User: The target is a bacterial dTDP-4-dehydrorhamnose 3,5-epimerase: MSEIKIIEGGIFTDSRGRISHVNDLDMSEVARFYAIYHSDTSVVRAWHAHQKEKKWFYVLKGAFTSAFVKIDNWEQPSLDLKPEVFHLSAETSRVVCVPEGYANGFKAEEPDSILLVFSNKILSEAVNDSWRYDSHLWMNWNSI

The starting minibinder is: SEKEEEIRKIAKENIEELREVFKKNNNFASMIEKIVKILERFSEKLKPLGPNFTFIITFERTDGDAFVVISIKDDNGNTFRIRYRD

Where does it sit?

Advisor: The binder's first strand pairs with the target backbone at F33, A35, Y37 and S39. Its second helix covers a hydrophobic patch that includes target V22, Y58, L60 and F118. All structures here, and all judgments of whether an edit helps, harms or preserves binding, are computed rather than measured. Edits are made in the binder and compared with the parent sequence, the best design so far.

User: Binder V36, in the second helix, rests on target L60. What does V36F do?

Advisor: It is predicted to be tolerated, with little change. The ring keeps L60 and reaches target K61, so there seems to be room but no benefit. The parent sequence stays.

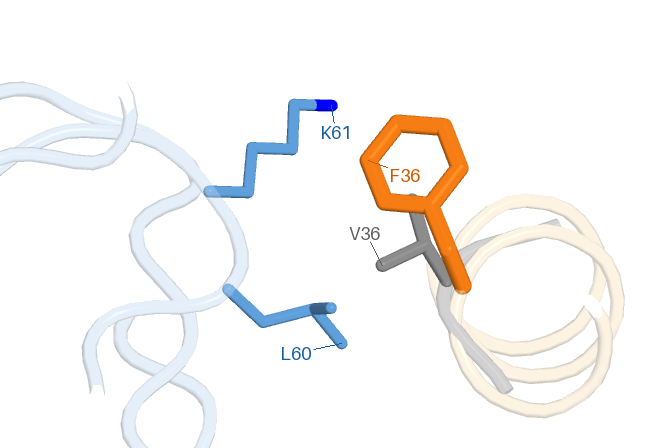
V36F beside target L60 and K61, with the old side chain gray, the new one orange and target residues blue. Dashes in these pictures mark polar contacts in a single prediction; only those that persist from model to model count as bonds in the text.

User: What about I32W+T58W+E60L?

Advisor: Helix residue I32 lies against target Y58 and L60. On the first strand, T58 touches target R32 and Y34, while E60 touches target I122 and hydrogen-bonds to the L123 backbone. Predicted affinity falls sharply, and no reliable placement emerges. Two tryptophans may crowd the interface, but no single edit can be blamed.

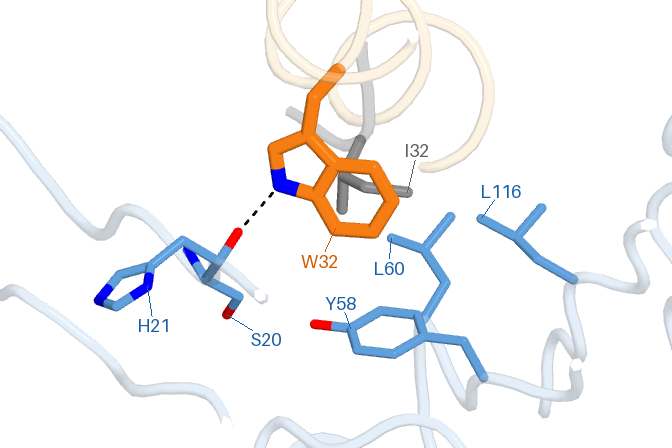
I32W with target S20, H21, Y58, L60 and L116.

User: And T58I alone, at that contact with target R32 and Y34?

Advisor: Predicted affinity is essentially unchanged, and the edit is not kept. Isoleucine touches the same pair, suggesting that either β-branched side chain serves.

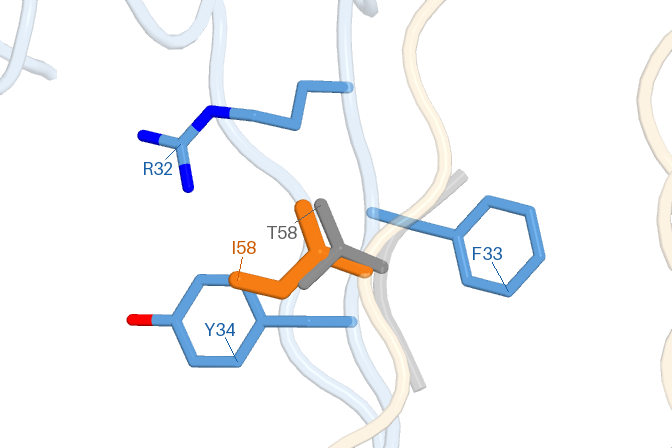
T58I with target R32, F33 and Y34.

User: What happens with E60Q, where the glutamate meets target I122 and L123?

Advisor: This variant is a much better predicted binder and becomes the parent sequence. Glutamine keeps both interactions and adds contact with target R32, while binder T58 and R61 gain hydrogen bonds to the target backbone. Its amide may suit a backbone partner better than a carboxylate, which is costly to strip of water.

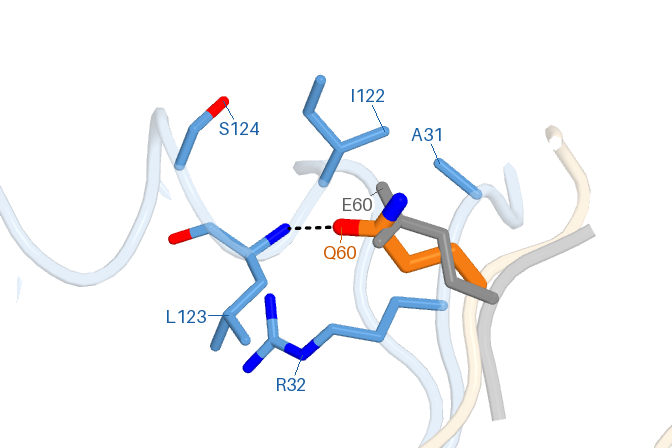
E60Q with target A31, R32, I122, L123 and S124.

User: So Q60 touches target R32 and I122 and bonds to L123. How does Q60V compare?

Advisor: It is expected to reduce affinity greatly. Valine loses all three and only grazes target A31. It probably lacks both the reach and the polar tip needed here.

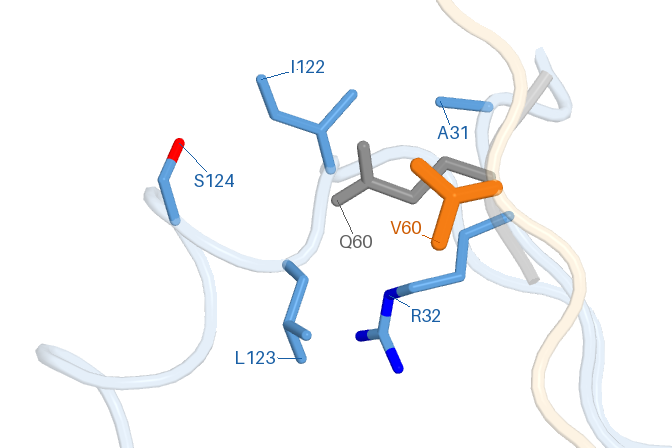
Q60V with target A31, R32, I122, L123 and S124.

User: What does F28L+P51A+F55L change?

Advisor: F28, in the second helix, nestles among target V22, L25, Y58 and F118. The P51 backbone bonds to target S39, and F55 pairs with and leans on target Y37. The variant is a far poorer predicted binder. L55 preserves its contacts, but A51 loses the bond and L28 loses L25 and Y58. Either loss could contribute.

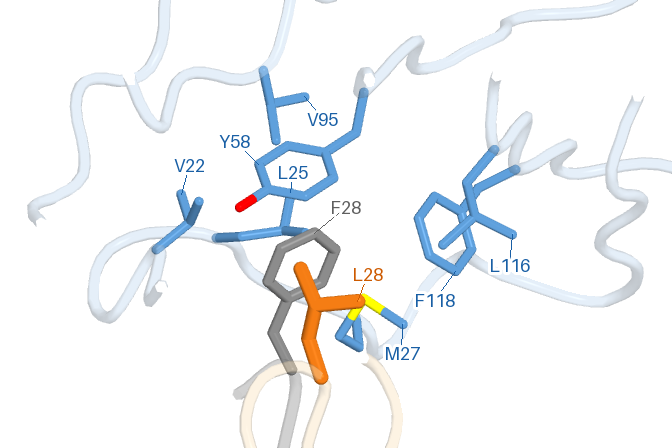
F28L with target V22, L25, M27, Y58, V95, L116 and F118.

User: How about L18R+F59W+F67L?

Advisor: L18, in the first helix, has no lasting target contact. F59 pairs with and rests against target F33, and F67, on the second strand, touches target L123. Together the edits are predicted to be very damaging. W59 holds F33, L67 hardly reaches L123, and binder E40 loses its salt bridge to target K61. R18 still makes no contact but might disturb the binder's fold; the causes cannot be separated.

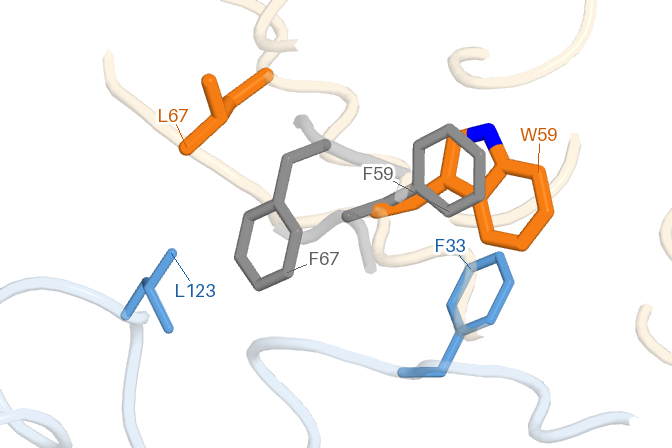
F59W and F67L with target F33 and L123.

User: Binder S43 and F55 both touch target Y37, and the I57 backbone pairs with target A35. What of S43A+F55L+I57E?

Advisor: Predicted affinity rises, and all three edits enter the parent sequence. Those contacts persist, while binder I35 gains target L60 and binder N52 bonds to target D40. Alanine suits a helix, and backbone pairing can survive side-chain changes, but no edit can be credited alone. F55L appearing here suggests it was not the main problem in its earlier combination.

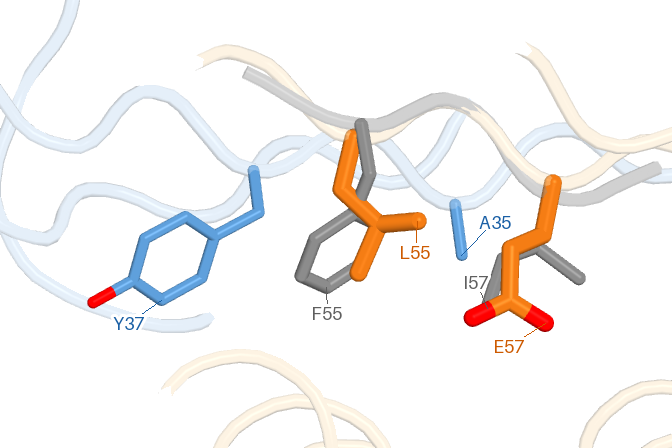
F55L and I57E with target A35 and Y37.

User: What follows from F28Y+I32E+I56V?

Advisor: F28 and I32 cover the hydrophobic patch, both touching target Y58, and I56 meets target I36 and R45. This is a much poorer predicted binder, with no dependable docked structure. Burying a hydroxyl and a charge in that patch is a plausible cause, though the shorter valine may also matter.

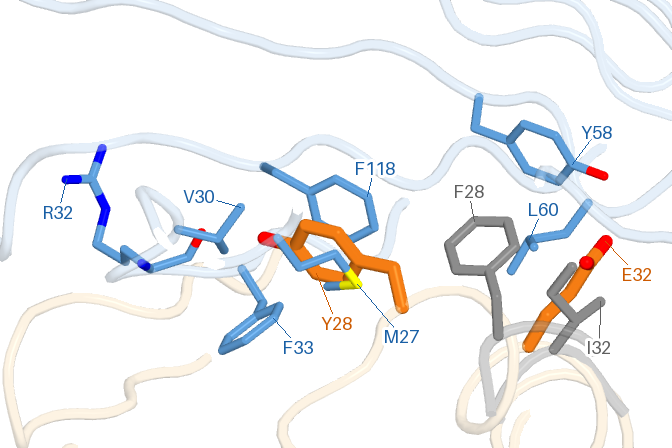
F28Y and I32E, overlaid on the parent's pose, with target M27, V30, R32, F33, Y58, L60 and F118.

User: Binder F53 touches target Y37 and S39 and makes backbone bonds to S39. What does F53H do?

Advisor: Predicted affinity falls steeply. Histidine keeps the bonds and Y37 but no longer packs against S39, and binder N52 and T54 lose contacts too. A larger, less polar ring may seat this end of the strand better.

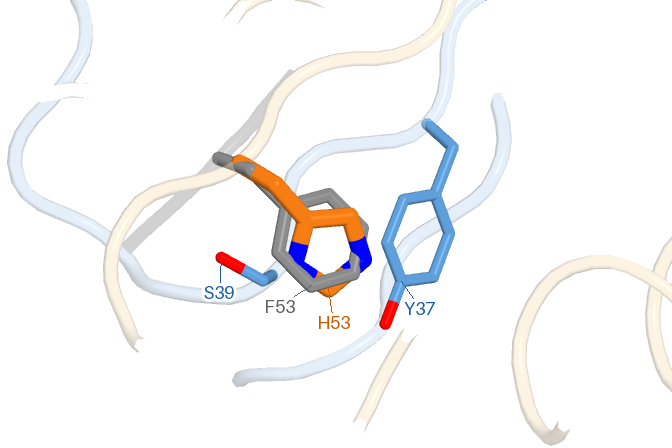
F53H with target Y37 and S39.

User: D65, on the second strand, touches target L123. And D65T?

Advisor: It is predicted to be strongly damaging. Threonine makes no lasting target contact, and binder N52 loses its bond to target D40. Aspartate may help shape the nearby turn, since one lost local contact hardly explains so large an effect.

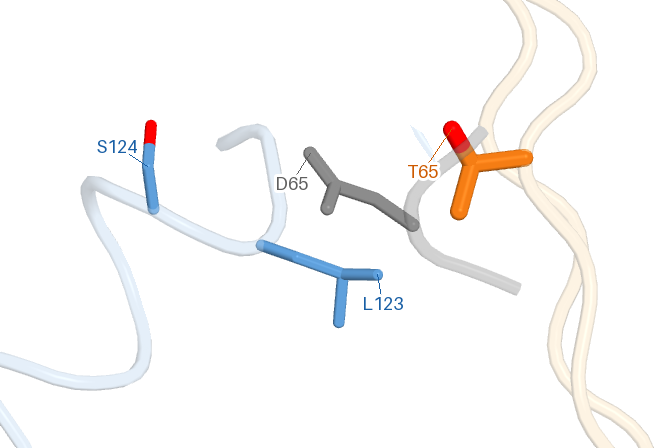
D65T with target L123 and S124.

User: What about A43Q, where the helix meets target Y37?

Advisor: It is expected to reduce affinity substantially. Glutamine still touches Y37, but binder I35 and L39 lose contacts and the E40 salt bridge breaks. Where serine and alanine fit, a longer side chain may push the helix away.

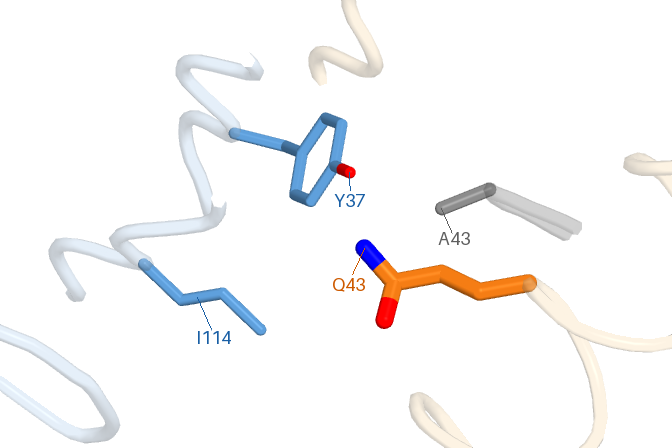
A43Q with target Y37 and I114.

User: Binder loop residue R61 bonds to the target V30 backbone and lies against F33. How does R61H fare?

Advisor: It is a poorer predicted binder. Histidine trades those contacts for target R32, I122 and L123. The new packing apparently cannot replace arginine's long reach to the backbone.

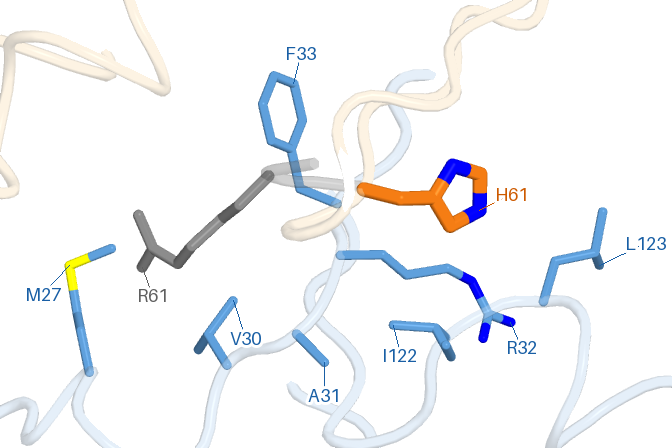
R61H with target M27, V30, A31, R32, F33, I122 and L123.

User: And F67D, at the ring that touches target L123?

Advisor: It is predicted to be advantageous and joins the parent sequence. Aspartate has no persistent target contact, so the contacts do not explain the gain. The ring's packing on L123 appears dispensable.

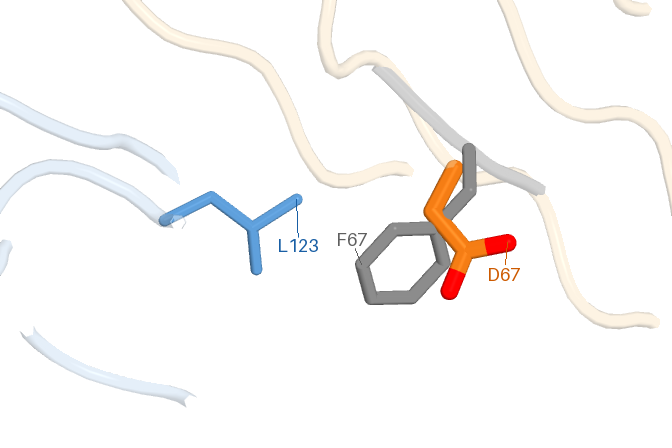
F67D with target L123.

User: Binder F28 now touches target V22, L25, M27, Y58 and F118. What does F28H do?

Advisor: Predicted affinity drops a long way. Histidine keeps only M27 and moves toward target V30 and F33, while binder F22 loses target L116 and F118. The pocket seems to prefer a fully nonpolar ring.

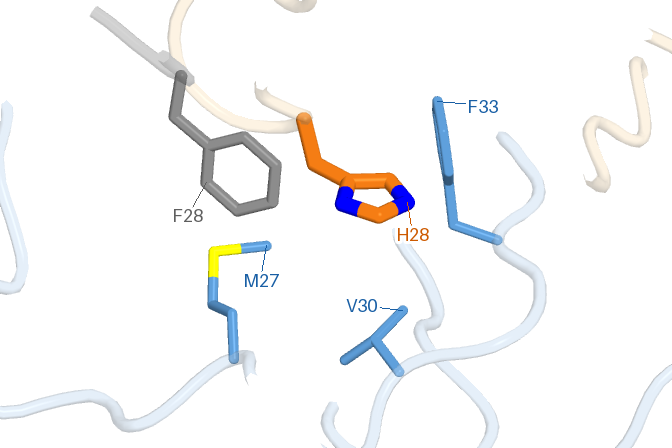
F28H, with the old binder overlaid on the new pose, near target M27, V30 and F33.

User: What about F28Y+E40Y+D65I, involving that pocket, the salt bridge to target K61 and the contact with target L123?

Advisor: The variant is a far poorer predicted binder, and its placement shifts. Y28 leaves the pocket for target V30 and F33, bonding to the A31 backbone. Y40 touches K61 without a salt bridge, and I65 loses L123. Three interactions change together, so each one's share is unknown.

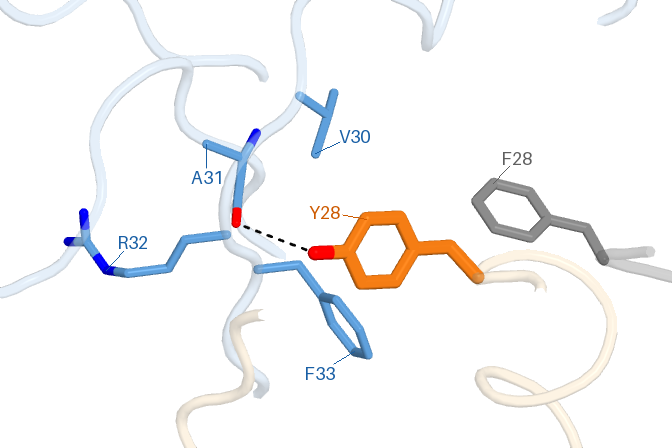
F28Y, with the old binder overlaid on the new pose, near target V30, A31, R32 and F33.

User: What happens with F22V+A29T+I35V?

Advisor: F22, in the first helix, contacts target F33, L116 and F118. In the second helix, A29 skims target I19, S20 and H21, and I35 touches target L60. The set is expected to reduce affinity markedly. Binder V22 has no stable contact, T29 brushes target M27, V35 moves to target F33, and F28 slips from its pocket. Lost hydrophobic bulk is a likely contributor.

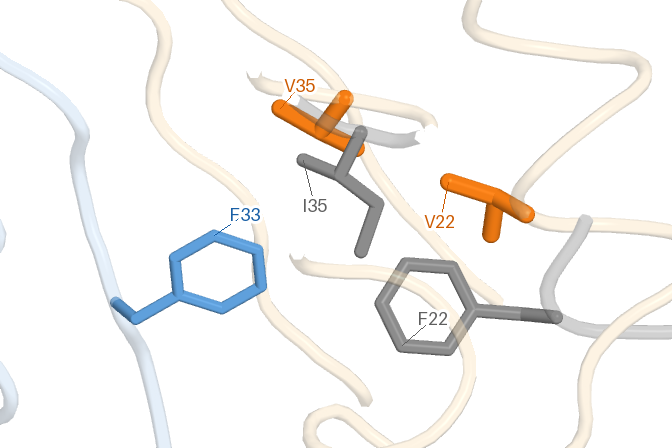
F22V and I35V, with the old binder overlaid on the new pose, near target F33.

User: Binder L55 pairs with and rests on target Y37. How does L55M compare?

Advisor: It is predicted to be highly damaging. Methionine keeps both interactions, so the local contacts offer no explanation. Binder F22 and V36 lose hydrophobic partners, hinting that the flexible side chain alters how the helices sit.

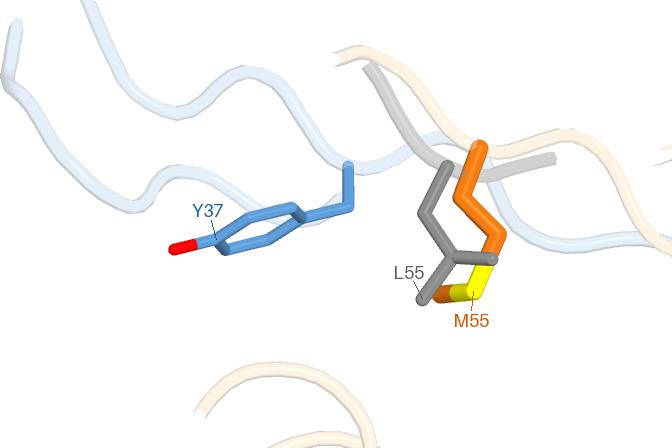
L55M with target Y37.

User: Binder V36 now touches target L60 and I114. What does V36Y do?

Advisor: Predicted affinity falls heavily. Tyrosine keeps L60 and swaps I114 for target K61, while binder I32 and F22 lose hydrophobic contacts. Phenylalanine is tolerated in the starting design, so size alone is an unlikely cause. The hydroxyl or the changed parent sequence may be responsible.

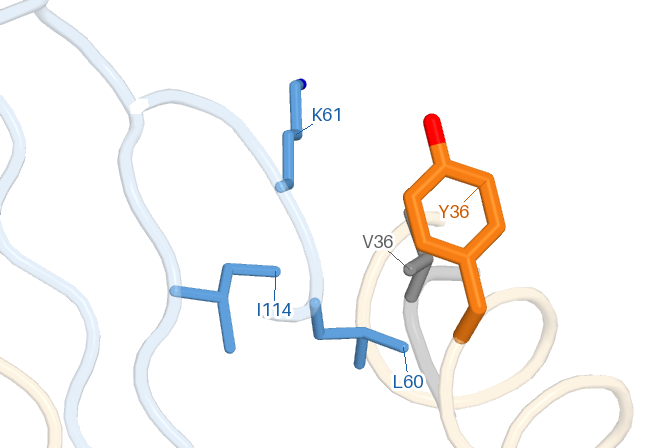
V36Y with target L60, K61 and I114.

User: Which design is best overall, and what does this target want?

Advisor: The best carries S43A+F55L+I57E+E60Q+F67D. It is a much better predicted binder than the start, with a confidently modelled interface: SEKEEEIRKIAKENIEELREVFKKNNNFASMIEKIVKILERFAEKLKPLGPNFTLIETFQRTDGDADVVISIKDDNGNTFRIRYRD

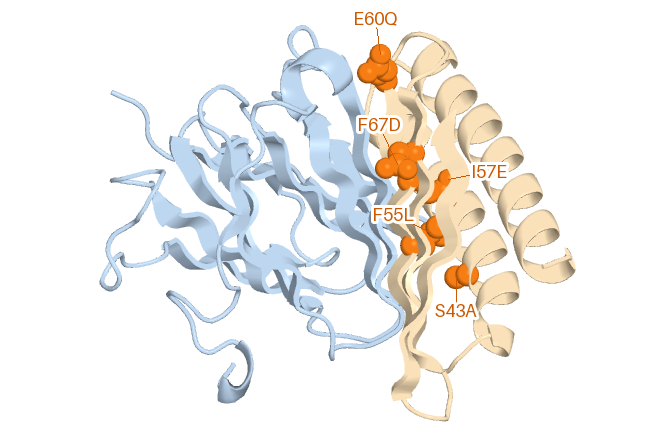
The final complex, with the target pale blue, the binder pale orange and side chains that differ from the start as orange spheres.

The predictions favor a binder strand, residues 53 to 59, paired with the target backbone from F33 to S39, with phenylalanine at 53 and leucine over methionine at 55. Just beyond it, they favor binder Q60 and R61, long polar side chains that reach the target backbone.

On the helices, they favor binder F28 in the pocket around target Y58 and F118, and a small residue at 43 against target Y37. Hydrophobic F22, I32 and I35 and the E40 salt bridge to target K61 also look worth keeping, though that evidence comes from combined edits. On the second strand, aspartate is preferred at 65 and 67.

They disfavor polar rings at binder positions 28, 36 and 53, shorter replacements at 60 and 61, and a long side chain at 43.